The target was a bacterial 2,5-dichloro-2,5-cyclohexadiene-1,4-diol dehydrogenase, modelled with this sequence: MARFSGKVALVTGGTSGIGRATAVAFAKEGAQVVVSGRREKEGLAVIEEIKATGGTAIFVQADVAKEADVKRLVEETAAKFGRLDVAFNNAGVESVGPVTEVTEAEYRRVFDINVWGVLASMKYEIPVMLKTGGGAIINTSSVGGTSA

The starting design was a 76-residue minibinder: DEEELAEFILELMRLALEASGDLPELQEKLQGDEPDPTEAAEAEKRIADILARDPRLDVFPVYANNTPFELVVVRQ

A model of the two together, with the target as the first chain:
Amino acid sequence: MARFSGKVALVTGGTSGIGRATAVAFAKEGAQVVVSGRREKEGLAVIEEIKATGGTAIFVQADVAKEADVKRLVEETAAKFGRLDVAFNNAGVESVGPVTEVTEAEYRRVFDINVWGVLASMKYEIPVMLKTGGGAIINTSSVGGTSA
Amino acid sequence: DEEELAEFILELMRLALEASGDLPELQEKLQGDEPDPTEAAEAEKRIADILARDPRLDVFPVYANNTPFELVVVRQ
């Protein structure tokens, strides 16, 4: 039996990089996967990749910096698949420009958005997980560096 | 590479789901990699401090390929 058969996985920042790779891996291991990101075309390409391997996934467009988007994302996940078991909170605002041009204001703005985005995701993910026996969340840090 | 990191993430999630309610067992399995706090970990620390107030959650800082992650186990 595949490692995540019967499980529902939510991957934010799932349209490229480690987010895409993780979403594909979940689907290959039997999870029903919700892929989220800001760019619909790239998200739909990940869905097609997953479906080509026989996996199950949907794309939900969302900006995790917006609490209303996060609420809707988690609600749509629960509505579609009935549960949430694992969440990879990988989305964030990327750092800008060379380090020699960083301002304190820009650093704090990006930091607060990325910290809040993770907290807002968990705010809605945790209650859904608790209804079906608990779950697991992995958060990435994107403040000291961009997503790989 | 991304595929190796993705496999690491999946295995952490699997262990967390299997050890839900068995926190000491999960801590034993994670004991080999103690994270080193850095300035890059400031966001992780603030999130962990907030989460520590909720008794339904257990938070484990984890490193893979010098990348910090937080694993949060949600107990029923």

The site was a largely hydrophobic stretch of the target's sheet and its flanking helices. The binder's first helix lay across target Ile18, Phe26, Phe88 and Ile138, with Arg3 at the edge. Its second strand paired with target residues 135 to 139, and its third helix met the target helix running from Phe111 to Met122.

None of these binders was made or assayed; all structures and binding effects are predictions. Each candidate carried a few swaps on the template, meaning the best design up to that point.

With E2H+M13K applied, predicted binding was greatly reduced. Met13, in the binder's first helix, had reached into a pocket formed by target Phe4, Phe26, Val86 to Phe88 and Ala136 to Ile138. Lysine kept part of that packing and hydrogen bonded to the Ala87 backbone, but lost Ala136 and Ile137. Burying a charge among nonpolar groups was the likelier cost, since binder His2 kept its contact with target Gly17 and added Ile18.

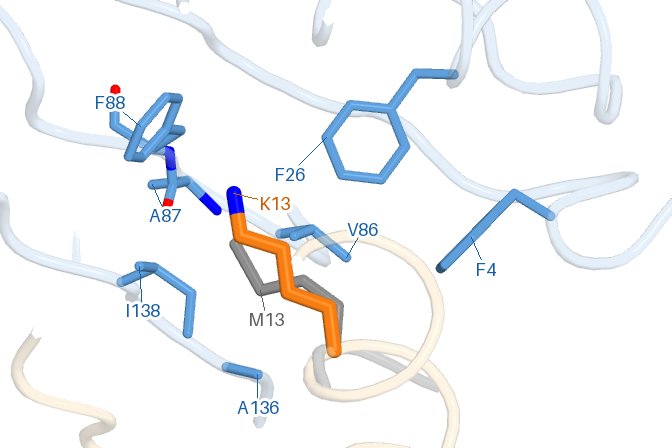
M13K is shown among target Phe4, Phe26, Phe88 and Ile138, with the old side chain gray, the new one orange and target residues blue. Throughout, dashed lines are the polar contacts of just the one model drawn; a bond that most other predictions lack is treated as absent in the text.

The candidate L5I+E11L+V74P was probably a worse binder, according to the prediction. Val74, in the binder's second strand, had hydrogen bonded to the backbone of target Gly135 while nestling against Ile126, Met129, Leu130 and Ile137. Proline, which has no amide hydrogen to donate, lost the bond and held only Ile126 and Leu130. In the first helix, Leu11 gave up the salt bridge to target Arg3, while Ile5 still touched target Ile18. Either loss could have contributed.

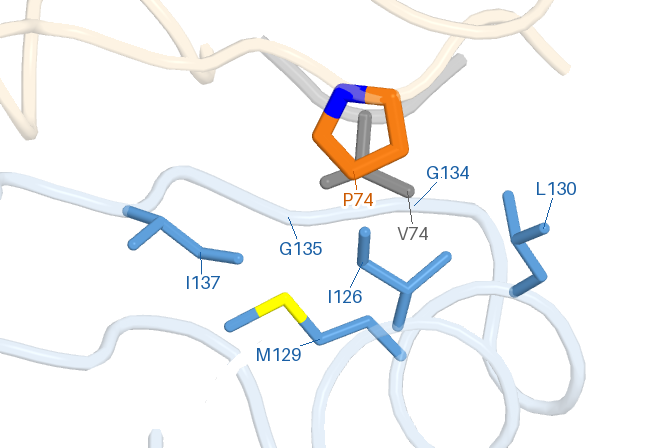
V74P is shown beside target Ile126, Met129, Leu130, Gly135 and Ile137.

When A40I+F69Y+L71Q was tried, modelled binding dropped steeply. In the binder's second strand, Tyr69 preserved the contacts with target Phe88, Ile138 and Thr140. Gln71 stayed against target Ile138 and found a hydrogen bond to the Ile137 backbone, while Ile40, in a loop, made no lasting contact. The contacts did not explain so large a fall, although placing an amide on a hydrophobic surface may have cost more than its bond returned.

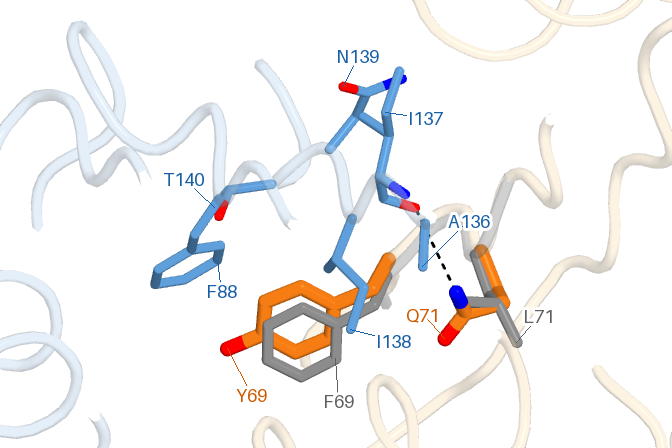
F69Y+L71Q is shown along target Phe88 and Ala136 to Thr140.

For A16F+E42F+E70I, predicted affinity decreased relative to the template. Neither new phenylalanine, in the binder's first and third helices, settled on the target. Glu70, in the second strand, had held target Asn139 through both backbone and side chain, and isoleucine could keep only the backbone bond. Leaving the asparagine without its polar partner was one plausible cause.

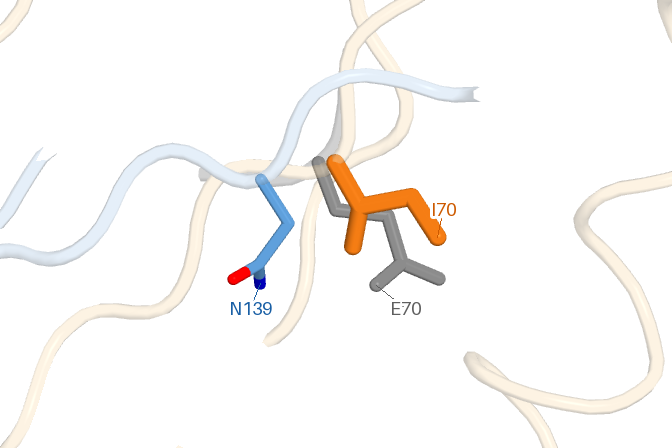
E70I is shown opposite target Asn139.

With L5F+L10I+E70R applied, the model suggested weaker binding. Binder Arg70 also kept only the backbone bond to target Asn139, so being polar was apparently not enough. In the first helix, Ile10 retained most of leucine's contacts but no longer reached target Glu29, and Phe5 stayed on target Ile18. Binder Phe69 also slipped off target Phe88, so the blame could not be assigned to one swap.

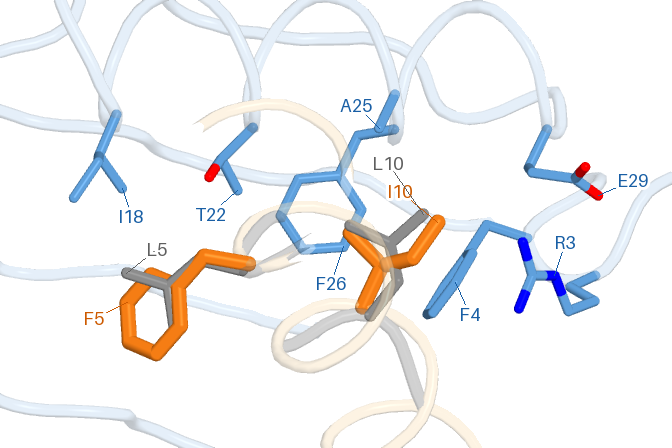
L5F+L10I is shown near target Arg3, Phe4, Ile18, Ala25, Phe26 and Glu29.

The prediction marked L12Y+F69Y as a probably neutral change, and the template stood. Binder Tyr12 touched target Ile138 as leucine had, and Tyr69 again covered Phe88, Ile138 and Thr140. The extra hydroxyl at 69 seemed tolerable, which pointed to L71Q or A40I as the source of the earlier steep fall.

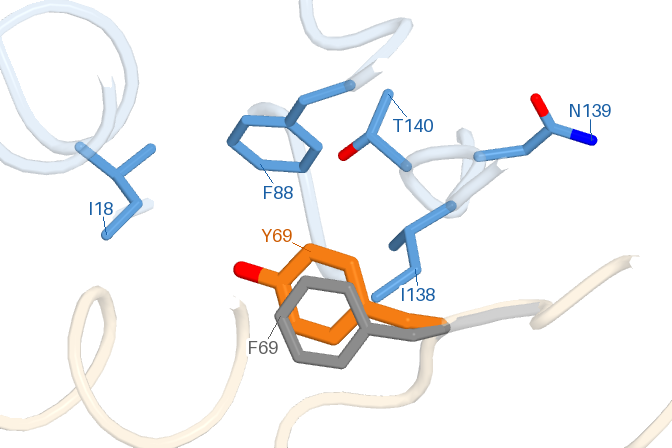
F69Y is shown with target Ile18, Phe88, Ile138 and Thr140.

On trying L12T+E70Q, binding rose in the model, and this candidate became the template. Binder Gln70 kept both hydrogen bonds to target Asn139, unlike isoleucine or arginine. Glutamine has the reach of glutamate without its charge, which may have made it cheaper to bury. The smaller Thr12 still touched target Ile138, and binder Phe69 gained Ile18. The two swaps shared the credit.

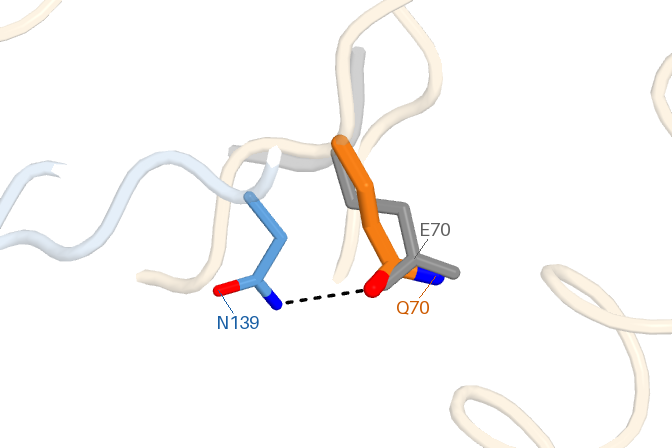
E70Q is shown facing target Asn139.

The variant M13E+F69I had lower predicted affinity than the new template. Binder Glu13 lost target Ala87, Phe88, Ala136 and Ile137, while Ile69 lost Ile18, Phe88 and Thr140, keeping only Ile138. Both swaps thus withdrew from Phe88. Together with the lysine result, this suggested that the pocket around binder residue 13 disfavored a charge of either sign.

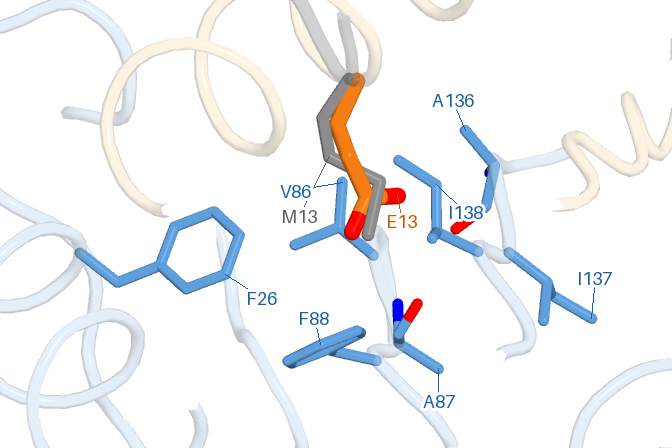
M13E is shown among target Phe26, Val86, Phe88 and Ile138.

With P68S+Q76N applied, expected binding was maintained, and neither swap was kept. In the binder's second strand, Ser68 traded proline's contact with target Gly144 for a backbone hydrogen bond to Ser141. Terminal Asn76 touched target Gly133 as glutamine had. An added hydrogen bond at the edge of the interface brought no evident net gain.

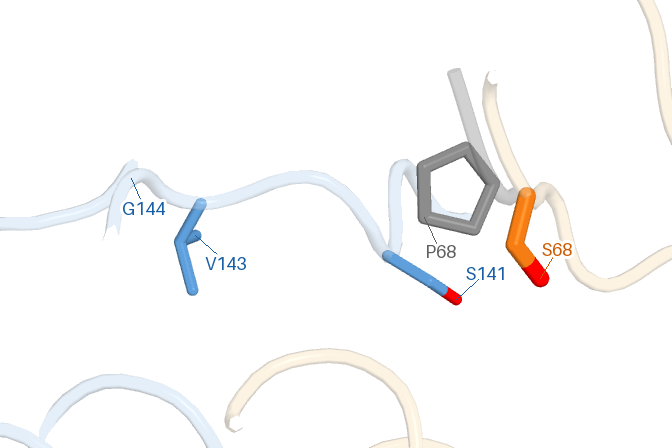
P68S is shown near target Ser141, Val143 and Gly144.

E2R+E44L+Y63R was predicted to be a better binder and became the template. Glu44, in the binder's third helix, had only grazed target Ser141, whereas leucine lay against Asn139, Thr140 and Ser141. Replacing a poorly engaged charge with a side chain that filled space was the most visible explanation, though it was not tested alone. Binder Arg2 kept target Gly17 but lost Ile18, and Arg63, in the first strand, stayed clear of the target.

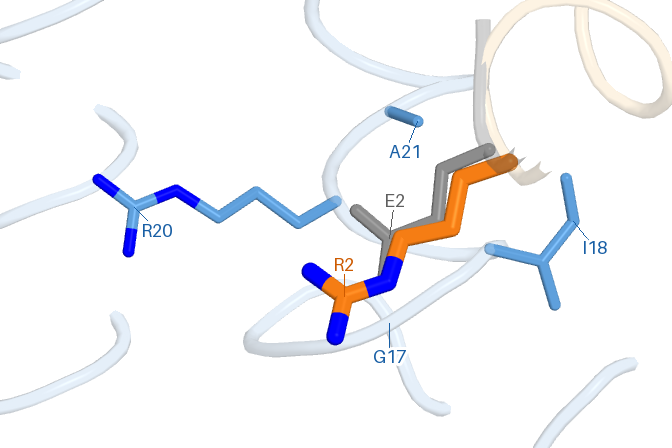
E2R is shown beside target Gly17, Ile18, Arg20 and Ala21.

When F69V+L71F was tried, computed binding fell sharply. Binder Val69 reached only target Thr140, abandoning Phe88 and Ile138. Phe71 took up contact with Ile138, but the binder's first helix lost its contacts with target Thr22, and Thr12 left Ile138. As with isoleucine, a small branched residue at 69 seemed a poor substitute for a ring, and the added bulk at 71 may have displaced the helix.

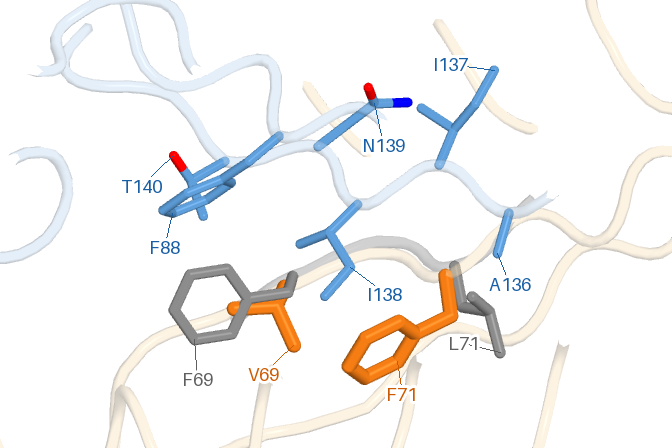
F69V+L71F is shown against target Phe88 and Ala136 to Thr140.

For F60I+N66G+P68S, predicted affinity increased, and all three swaps were carried forward. The contacts offered no clear reason. Binder Ile60, in the first strand, and Gly66, in the following loop, had no stable contact with the target, and Ser68 only brushed Thr140 and Ser141. Since P68S had earlier been part of a neutral pair, the gain may have involved the binder's own fold, where glycine can ease a tight turn.

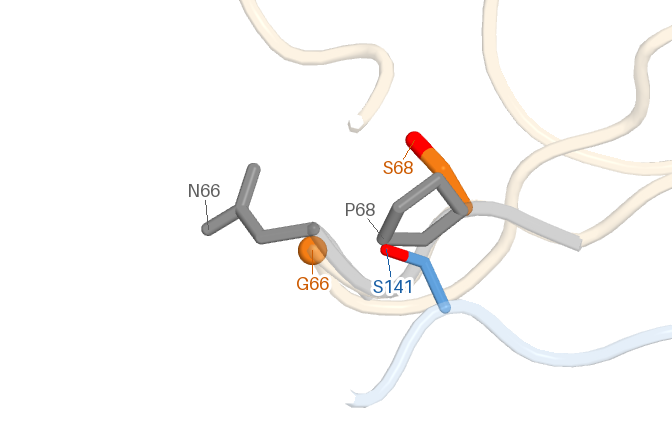
N66G+P68S is shown near target Ser141.

With E42Q+R46Y+S68H applied, binding was predicted to weaken. Glu42 and Arg46, in the binder's third helix, had both rested on target Phe111. Gln42 lost that contact and Tyr46 moved to Val115, so neither covered the ring. Binder His68 remained as marginal as serine. Uncovering Phe111 may have been the cost.

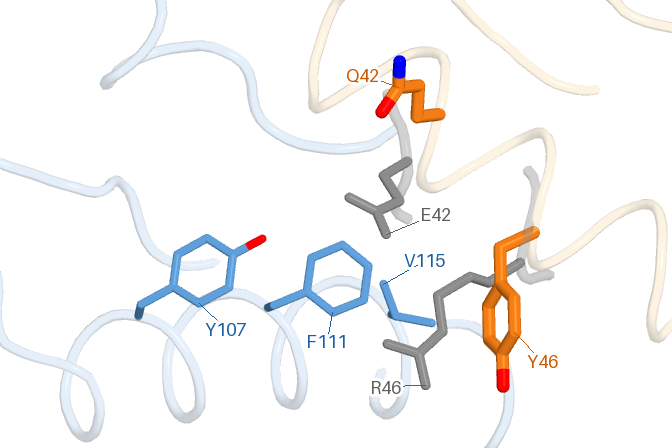
E42Q+R46Y is shown with target Tyr107, Phe111 and Val115.

L5I+E11T+L44F was scored by the model as probably neutral and was not adopted. Binder Phe44 exchanged target Asn139 for Val118 while keeping Thr140 and Ser141, suggesting room for either hydrophobic residue. Ile5 stayed on target Ile18, and Thr11 replaced the salt bridge to Arg3 with a hydrogen bond. The tolerance of L5I here made V74P or E11L the likelier cause of that earlier decline.

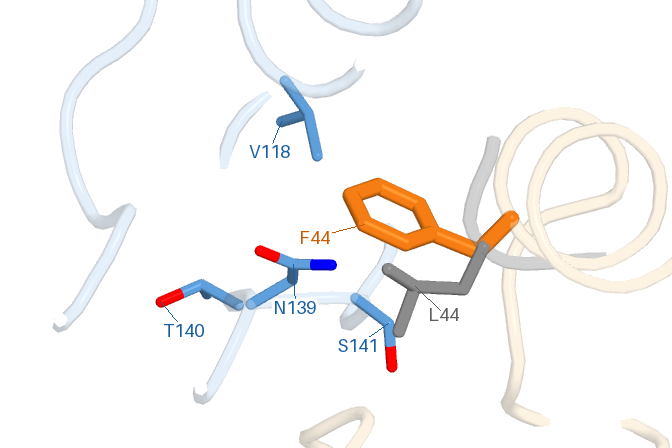
L44F is shown beside target Val118, Asn139, Thr140 and Ser141.

On trying A41V+R75K, modelled binding held steady, leaving the template unchanged. Both positions lay in binder loops at the rim. Val41 lost alanine's faint contact with target Ser141, and Lys75 skimmed Leu130 as arginine had. Neither had much interaction to lose.

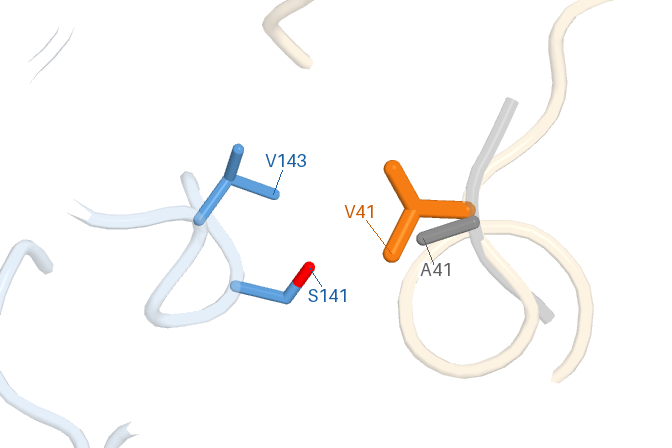
A41V is shown near target Ser141 and Val143.

The variant I47F+I50L+Q76T fell below the template in predicted affinity. In the binder's third helix, Phe47 kept target Val118 and Leu119 but shifted from Val115 to Met122, and Leu50 lost its hold on Leu119. Terminal Thr76 added target Leu130 to its contact with Gly133. Both helix swaps stayed hydrophobic, so a poorer match of shape was the probable explanation.

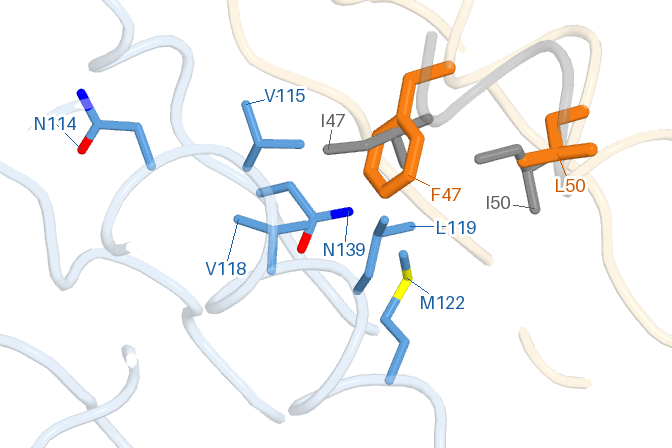
I47F+I50L is shown against target Val115, Val118, Leu119 and Met122.

The best design overall was therefore the template carrying E2R+L12T+E44L+F60I+Y63R+N66G+P68S+E70Q. It was predicted to bind far better than the start, with a confidently modelled interface.

Its sequence was: DREELAEFILETMRLALEASGDLPELQEKLQGDEPDPTEAAEALKRIADILARDPRLDVIPVRANGTSFQLVVVRQ

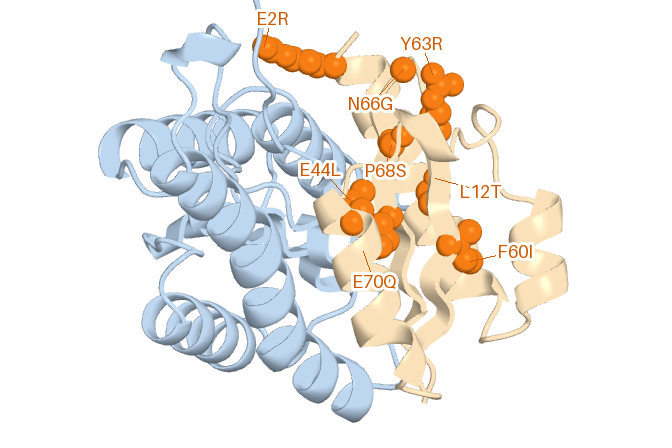
The final complex is shown with the target pale blue, the binder pale orange and the side chains that differ from the start as orange spheres.

For this target, the predictions favored a hydrophobic core beside an intact strand pairing. The core called for an uncharged, nonpolar residue such as methionine at binder position 13, within the pocket of target Phe26, Phe88 and Ile138, and an aromatic ring at 69, with Leu71 left alone. Along the strand, they favored Gln70 bonding to target Asn139 through both side chain and backbone, and Val72 and Val74 pairing with target Ile137 and Gly135.

Around that core, the favored binder had leucine or phenylalanine at 44, Ile47 and Ile50 against target Leu119, Glu42 and Arg46 over target Phe111, and a polar partner for target Arg3 at 11. Because every swap came in company, these preferences remain inferences. The changes to avoid, on the same predictions, were a charge at 13, a small branched residue at 69, proline at 74 and a side chain at 70 that cannot bond to target Asn139.